# Editing a minibinder against an archaeal NYN domain protein

The target is an NYN domain-containing protein from Archaea, possibly one domain of a larger chain.

Target sequence: MERVIVFIDNSNIFKGFRKYNIKADYEKLKNFIVRSRELEAIFLYEGAVYPMSPEKKKWYKELTIRSGYIIRTSFDKIASNVATEKKVDINIAIDIISLAYENAYDTAVLLSGDGDFVPVVKKVKELNKNMEIWAFRYSLANTLKDELNPKNLFYLDDILNKIEIS

Starting 65-residue minibinder: MFVVIYEIEPGVFDIEVRVDEDNLEEEFPRVPAKRMLEIIKELMEKYKDDEDFFIEIITEEEEEQ

Modelled complex:
Amino acid sequence: MERVIVFIDNSNIFKGFRKYNIKADYEKLKNFIVRSRELEAIFLYEGAVYPMSPEKKKWYKELTIRSGYIIRTSFDKIASNVATEKKVDINIAIDIISLAYENAYDTAVLLSGDGDFVPVVKKVKELNKNMEIWAFRYSLANTLKDELNPKNLFYLDDILNKIEIS
Amino acid sequence: MFVVIYEIEPGVFDIEVRVDEDNLEEEFPRVPAKRMLEIIKELMEKYKDDEDFFIEIITEEEEEQ
Repeated sequence: MERVIVFIDNSNIFKGFRKYNIKADYEKLKNFIVRSRELEAIFLYEGAVYPMSPEKKKWYKELTIRSGYIIRTSFDKIASNVATEKKVDINIAIDIISLAYENAYDTAVLLSGDGDFVPVVKKVKELNKNMEIWAFRYSLANTLKDELNPKNLFYLDDILNKIEIS
Repeated sequence: MFVVIYEIEPGVFDIEVRVDEDNLEEEFPRVPAKRMLEIIKELMEKYKDDEDFFIEIITEEEEEQ
């Protein structure tokens, strides 16, 4: 059975959900992406400000307990959107590549349209692993699109009604 | 019960399982990423009935000089 690990660039994806005025159910999102494959892990990446608000902590607890999300945050004592955002992308890249070397997956599923991930896609292929991308059309970099076989590219725009909170 | 995980080198993690800030229940020092995932799966099953169970991997920004 195909082993998958899901890596969610949440700031990238959340902007798309807001653009389309959708409140996403992250359990439904997980299930739709994973389908019948074997989920080894699902990561949610975002920048964090500490101390964490009670609302944010409750949301992370629910994601962990209900859906098995592993929350990975980047922390900056001086809140800086630029620095925090850079650390998030670096953490995603490190995890994808480290886990590929450790043979932890057959397919990496990345939720992001950010073109900065082109070198990561190339490296995963060099390591004989599959890369699958889910992204919104409006934010999908052409360079990232060009790096992928169309069979490995999926559009979140097309499933909004399937993953919306009731 | 909560779990805090620190990446101490790229792809190498310290895992702390805590009752609270002062009480460490268990730790797994210097584990590679795949082993960390195995441990996380075990901890999620062990504490599945704990309404306060929380796992977070934190990348701390350190003062460079």

The site includes a target strand running from I70 to D76, which pairs with the binder's fourth strand, and a hydrophobic patch of target A41, F43 and L99, which meets the binder's helix. All structures and outcomes here are computed predictions, untested by experiment. Each step edits the binder and is compared with the baseline, the best design so far.

## The strand pairing and the helix face

Q: In step 1, is predicted binding better after E56->D and E60->Q?

A: No, it is worse, and the model cannot place the binder reliably. Strand residue E56 hydrogen-bonds to target Y50 and T73, while E60 only grazes the target. The shorter aspartate may fall short of those partners, but the edits are not tested separately.

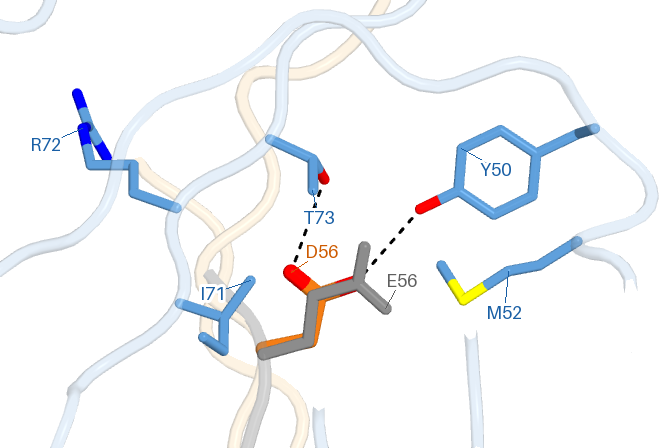
E56->D near target Y50 and T73, with the old side chain gray, the new one orange and target residues blue. Each close-up shows one of several predicted models, with close polar atoms joined by dashes; the text goes by what most predictions agree on, which may be fewer bonds.

Q: In step 2, would L37->F with E56->Q improve the design?

A: No, a large predicted setback, with no dependable pose. Phenylalanine may crowd the spot where helix residue L37 rests against target A41, F43 and L99. Glutamine also removes the charge at binder position 56, so either edit could be responsible.

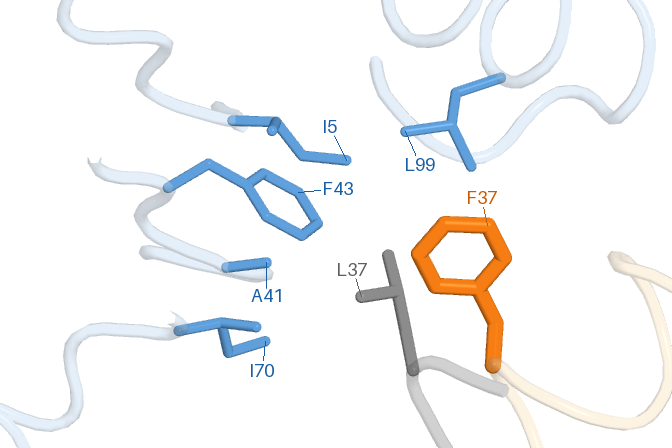
L37->F beside target A41, F43 and L99.

Q: Is step 3, M44->A with F54->L, an improvement or a regression?

A: A predicted regression, and the binder's placement is uncertain. In the baseline, helix residue M44 touches target G68 and strand residue F54 lies against target K61. Both replacements are smaller and may leave too little packing.

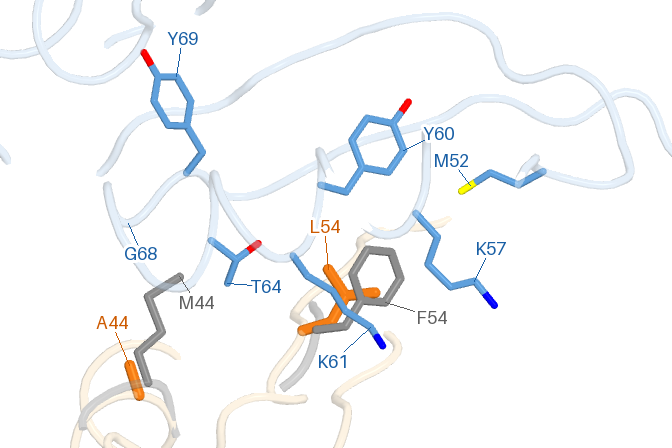
M44->A and F54->L near target K61, T64 and G68.

Q: Does step 4, E27->L with E60->P, improve on the baseline?

A: No, it is predicted to be a step backward, with no trustworthy pose. Binder E27 has no steady target contact and E60 very little, so their contacts do not explain it. Proline lacks a backbone NH and might disturb the pairing strand.

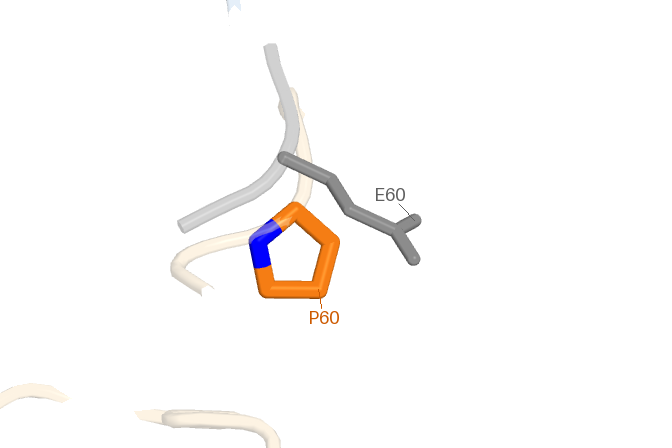
E60->P, with no target residue close enough to draw.

Q: In step 5, is binding better after I40->V and F54->L?

A: Better, yes, by prediction, and both edits carry forward. In the helix, V40 keeps the contact with target I70. L54 retains target K61 and adds target Y60, though binder E61 stops packing against target D76. Neither edit earns sole credit, but leucine's presence here casts suspicion on M44->A in step 3.

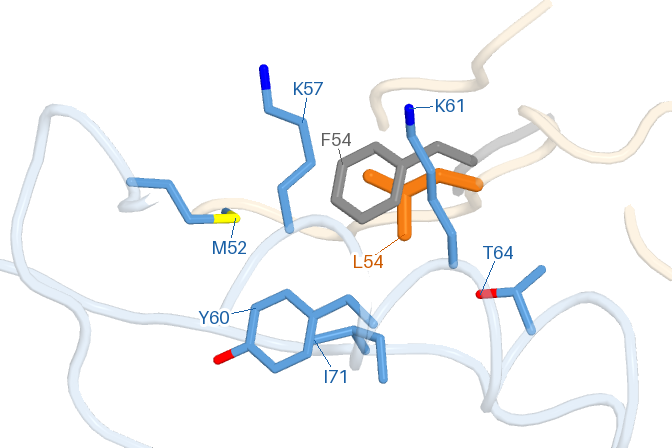
F54->L beside target Y60 and K61.

Q: In step 6, would F13->Y with L37->I improve the design?

A: Yes, a predicted improvement, and both edits join the baseline. On the second strand, F13 only brushes target R72 and D95, whereas tyrosine, with its added hydroxyl, hydrogen-bonds to both. I37 keeps the same hydrophobic partners, and binder M36 gains contact with target F43. The new hydrogen bonds plausibly help, though the edits are not separated.

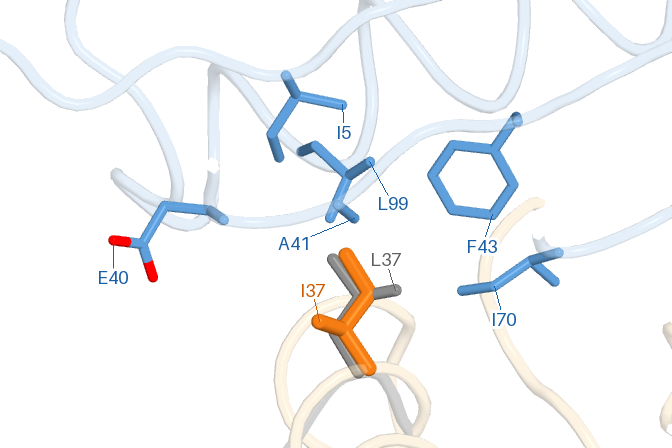
L37->I against target A41, F43 and L99.

## Around target R72 and N91

Q: Is step 7, T59->N, an improvement or a regression?

A: A predicted regression. Binder T59 hydrogen-bonds to target R72 and N91, packs against N91, and pairs its backbone with target T73 and F75. Asparagine keeps only the R72 bond. Threonine's branched side chain favors strand geometry, which may explain the difference.

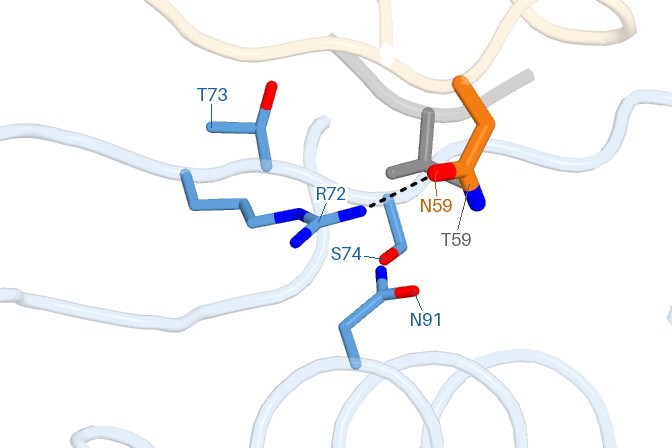
T59->N near target R72, T73 and N91.

Q: Does step 8, E7->L, improve on the baseline?

A: No, it is a large step backward in the prediction. On the first strand, E7 forms a salt bridge with target R72, despite lying near the like charge of target D95. Leucine trades that bridge for contact with target I94, and binder T59 loses its backbone pairing with target F75. The charge pair appears more valuable than the added hydrophobic contact.

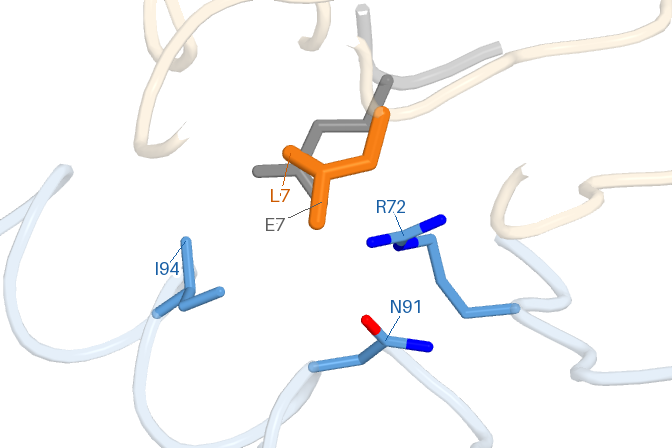
E7->L near target R72 and I94.

Q: In step 9, is predicted binding better after I37->F and T59->Y?

A: No, it is far worse, and no reliable pose emerges. One ring may overfill the patch by target F43, and the other may not fit beside target R72 and N91. Their separate effects are unknown.

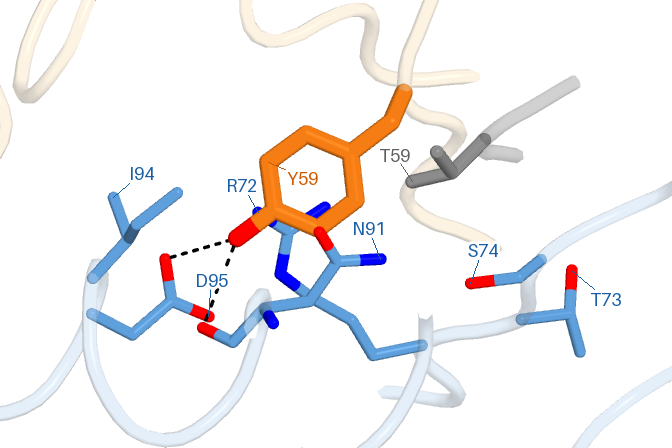
T59->Y near target R72, N91 and D95.

Q: In step 10, would G11->F with T59->L improve the design?

A: No, a large predicted setback, with the binder's position unresolved. Leucine cannot make threonine's side-chain hydrogen bonds. Loop residue G11 skims target I94, S98 and E102, and a ring there could also strain the loop.

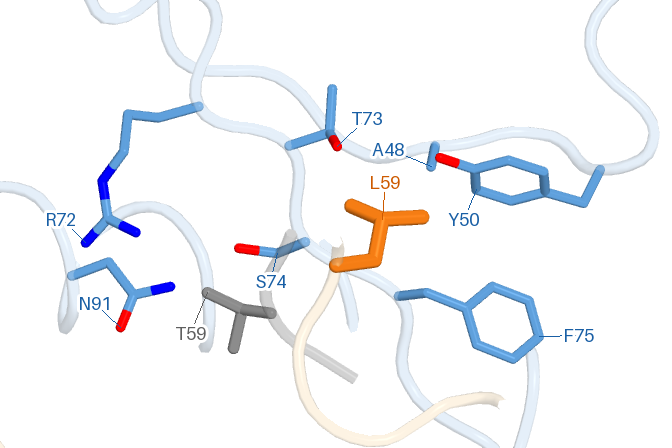
T59->L near target R72, F75 and N91.

Q: Is step 11, G11->A with T59->N, an improvement or a regression?

A: A predicted regression. Binder A11 makes only faint contact. N59 bonds to both target R72 and N91 this time, but the backbone pairing at that position is lost, as is binder E56's bond to target Y50. Given step 7, asparagine alone could account for the decline.

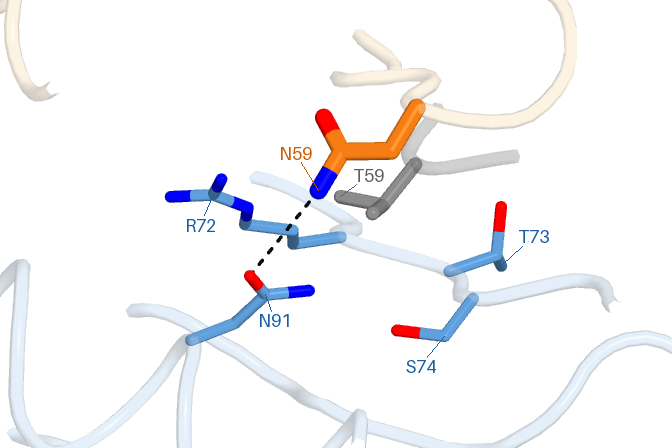
T59->N beside target R72 and N91.

Q: Does step 12, I8->D, improve on the baseline?

A: No, it is predicted to be on par, and the baseline stays. Neither side chain at this first-strand position holds a steady target contact. Binder P10 and E60 pick up contacts with target I94 and K77, respectively, without evident benefit.

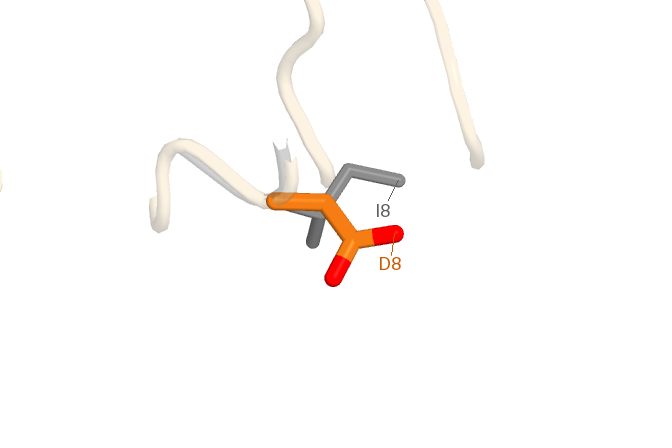
I8->D, with no target residue within drawing range.

Q: In step 13, is predicted binding better after E7->W and I55->V?

A: No, it is far worse. Strand residue V55 keeps target T64 and adds contacts with target I70 and I71. Tryptophan, however, lies against target R72 without a salt bridge, and binder T59 loses its bonds to target F75 and N91. The resemblance to step 8 points toward the missing glutamate.

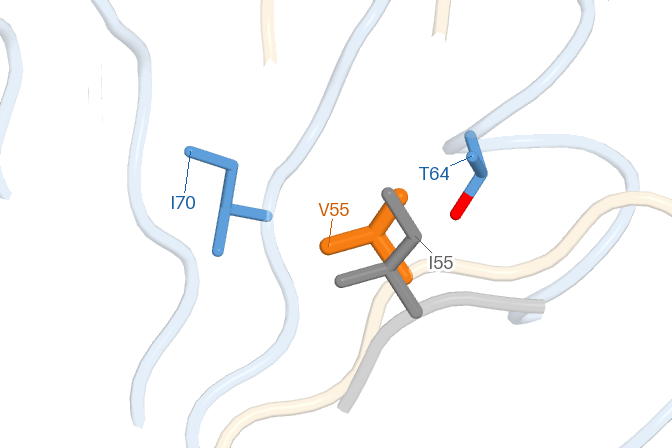
I55->V beside target T64 and I70.

## Along the helix and its neighboring strand

Q: In step 14, would A33->R with E61->K improve the design?

A: No, a large predicted setback, without a credible pose. Helix residue A33 sits against target L99, where arginine may be too bulky. Strand residue E61 lies against target K87, which could repel a lysine. Either might be the cause.

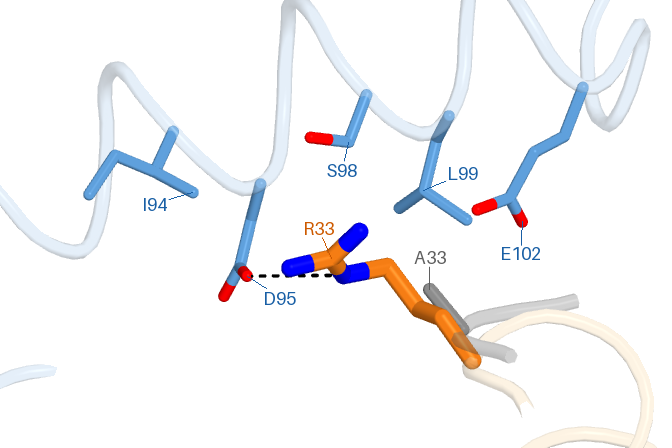
A33->R near target L99 and E102.

Q: Is step 15, I37->N with I55->Q, an improvement or a regression?

A: A large predicted regression, and the model settles on no clear pose. Binder I37 covers the hydrophobic patch and I55 packs against target T64. Polar amides probably suit these packing roles poorly, though the blame cannot be divided.

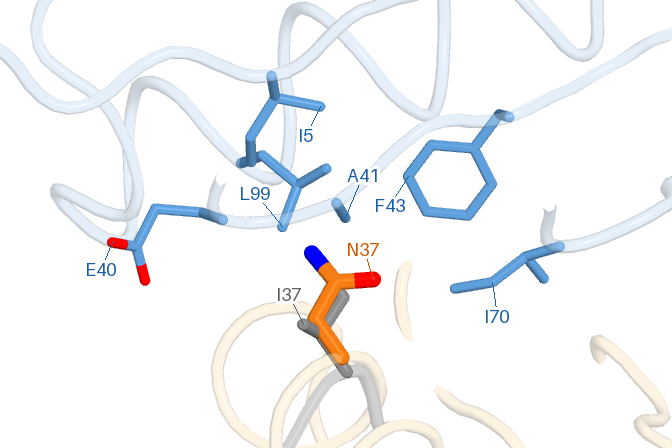
I37->N laid onto the earlier design's pose, near target A41, F43 and L99.

Q: Does step 16, M44->I, improve on the baseline?

A: Yes, it is a predicted improvement and carries forward. This helix position shifts its contact from target G68 to T64. Binder K48 now packs against target I65, and the backbones of binder D50 and E51 bond to target K61. Salt bridges from binder K41 to target E40 and from binder D52 to target K61 disappear. The compact, branched isoleucine may seat the helix end and following loop better.

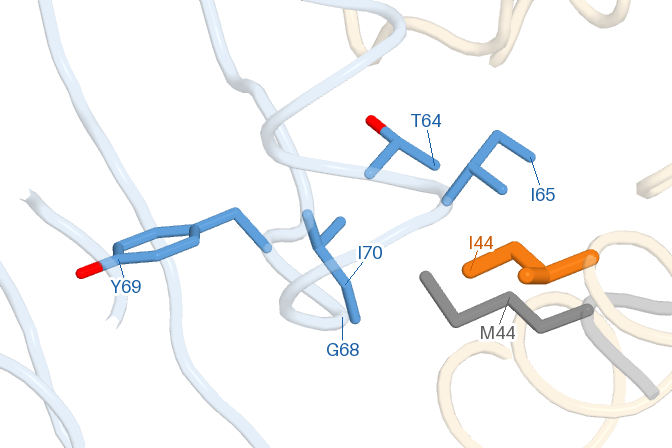
M44->I near target T64, I65 and G68.

Q: In step 17, is predicted binding better after T59->N on this baseline?

A: No, it is worse. Asparagine bonds to target R72 and N91 but lacks threonine's packing and backbone pairing, and binder E56 loses its bond to target T73. Side-chain hydrogen bonds alone seem insufficient here.

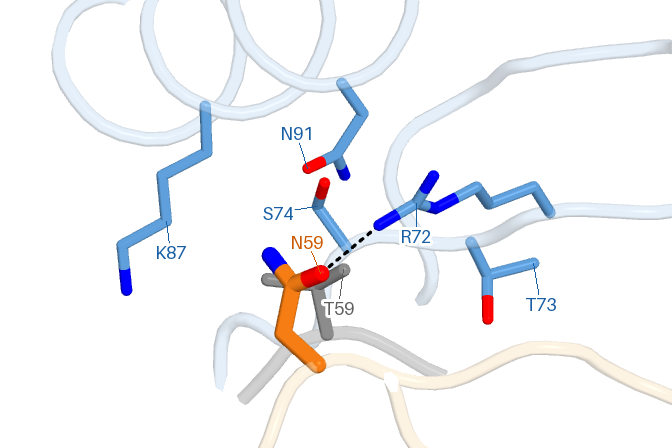
T59->N near target R72, T73 and N91.

## What this target wants

The best design comes from step 16 and carries F13->Y, L37->I, I40->V, M44->I and F54->L. It is predicted to bind far better than the start, with a confidently modelled interface.

Final sequence: MFVVIYEIEPGVYDIEVRVDEDNLEEEFPRVPAKRMIEIVKELIEKYKDDEDFLIEIITEEEEEQ

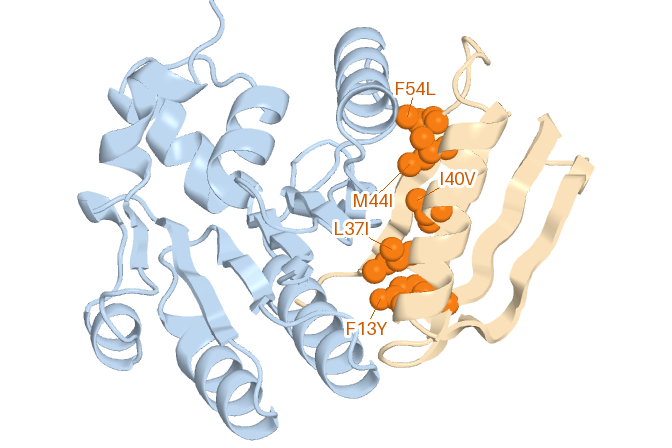
The final complex, with the target pale blue, the binder pale orange and side chains that differ from the start as orange spheres.

The predictions favor a binder strand paired with target I71 to K77 through binder I57, T59 and E61, with threonine at 59. Around target R72 they favor polar partners: binder E7 for the salt bridge, T59 and probably Y13 for hydrogen bonds. Binder E56 seems worth keeping for target Y50 and T73.

Elsewhere they favor modest aliphatic side chains: binder A33 and I37 on the patch around target L99, V40 against target I70, I44 and I55 against target T64, and L54 near target M52.

The clearest edits to avoid are leucine at binder position 7 and asparagine at 59. Evidence from paired edits also cautions against aromatic or polar residues at 37, bulk at 33 or 59, alanine at 44, proline at 60 and positive charge at 61.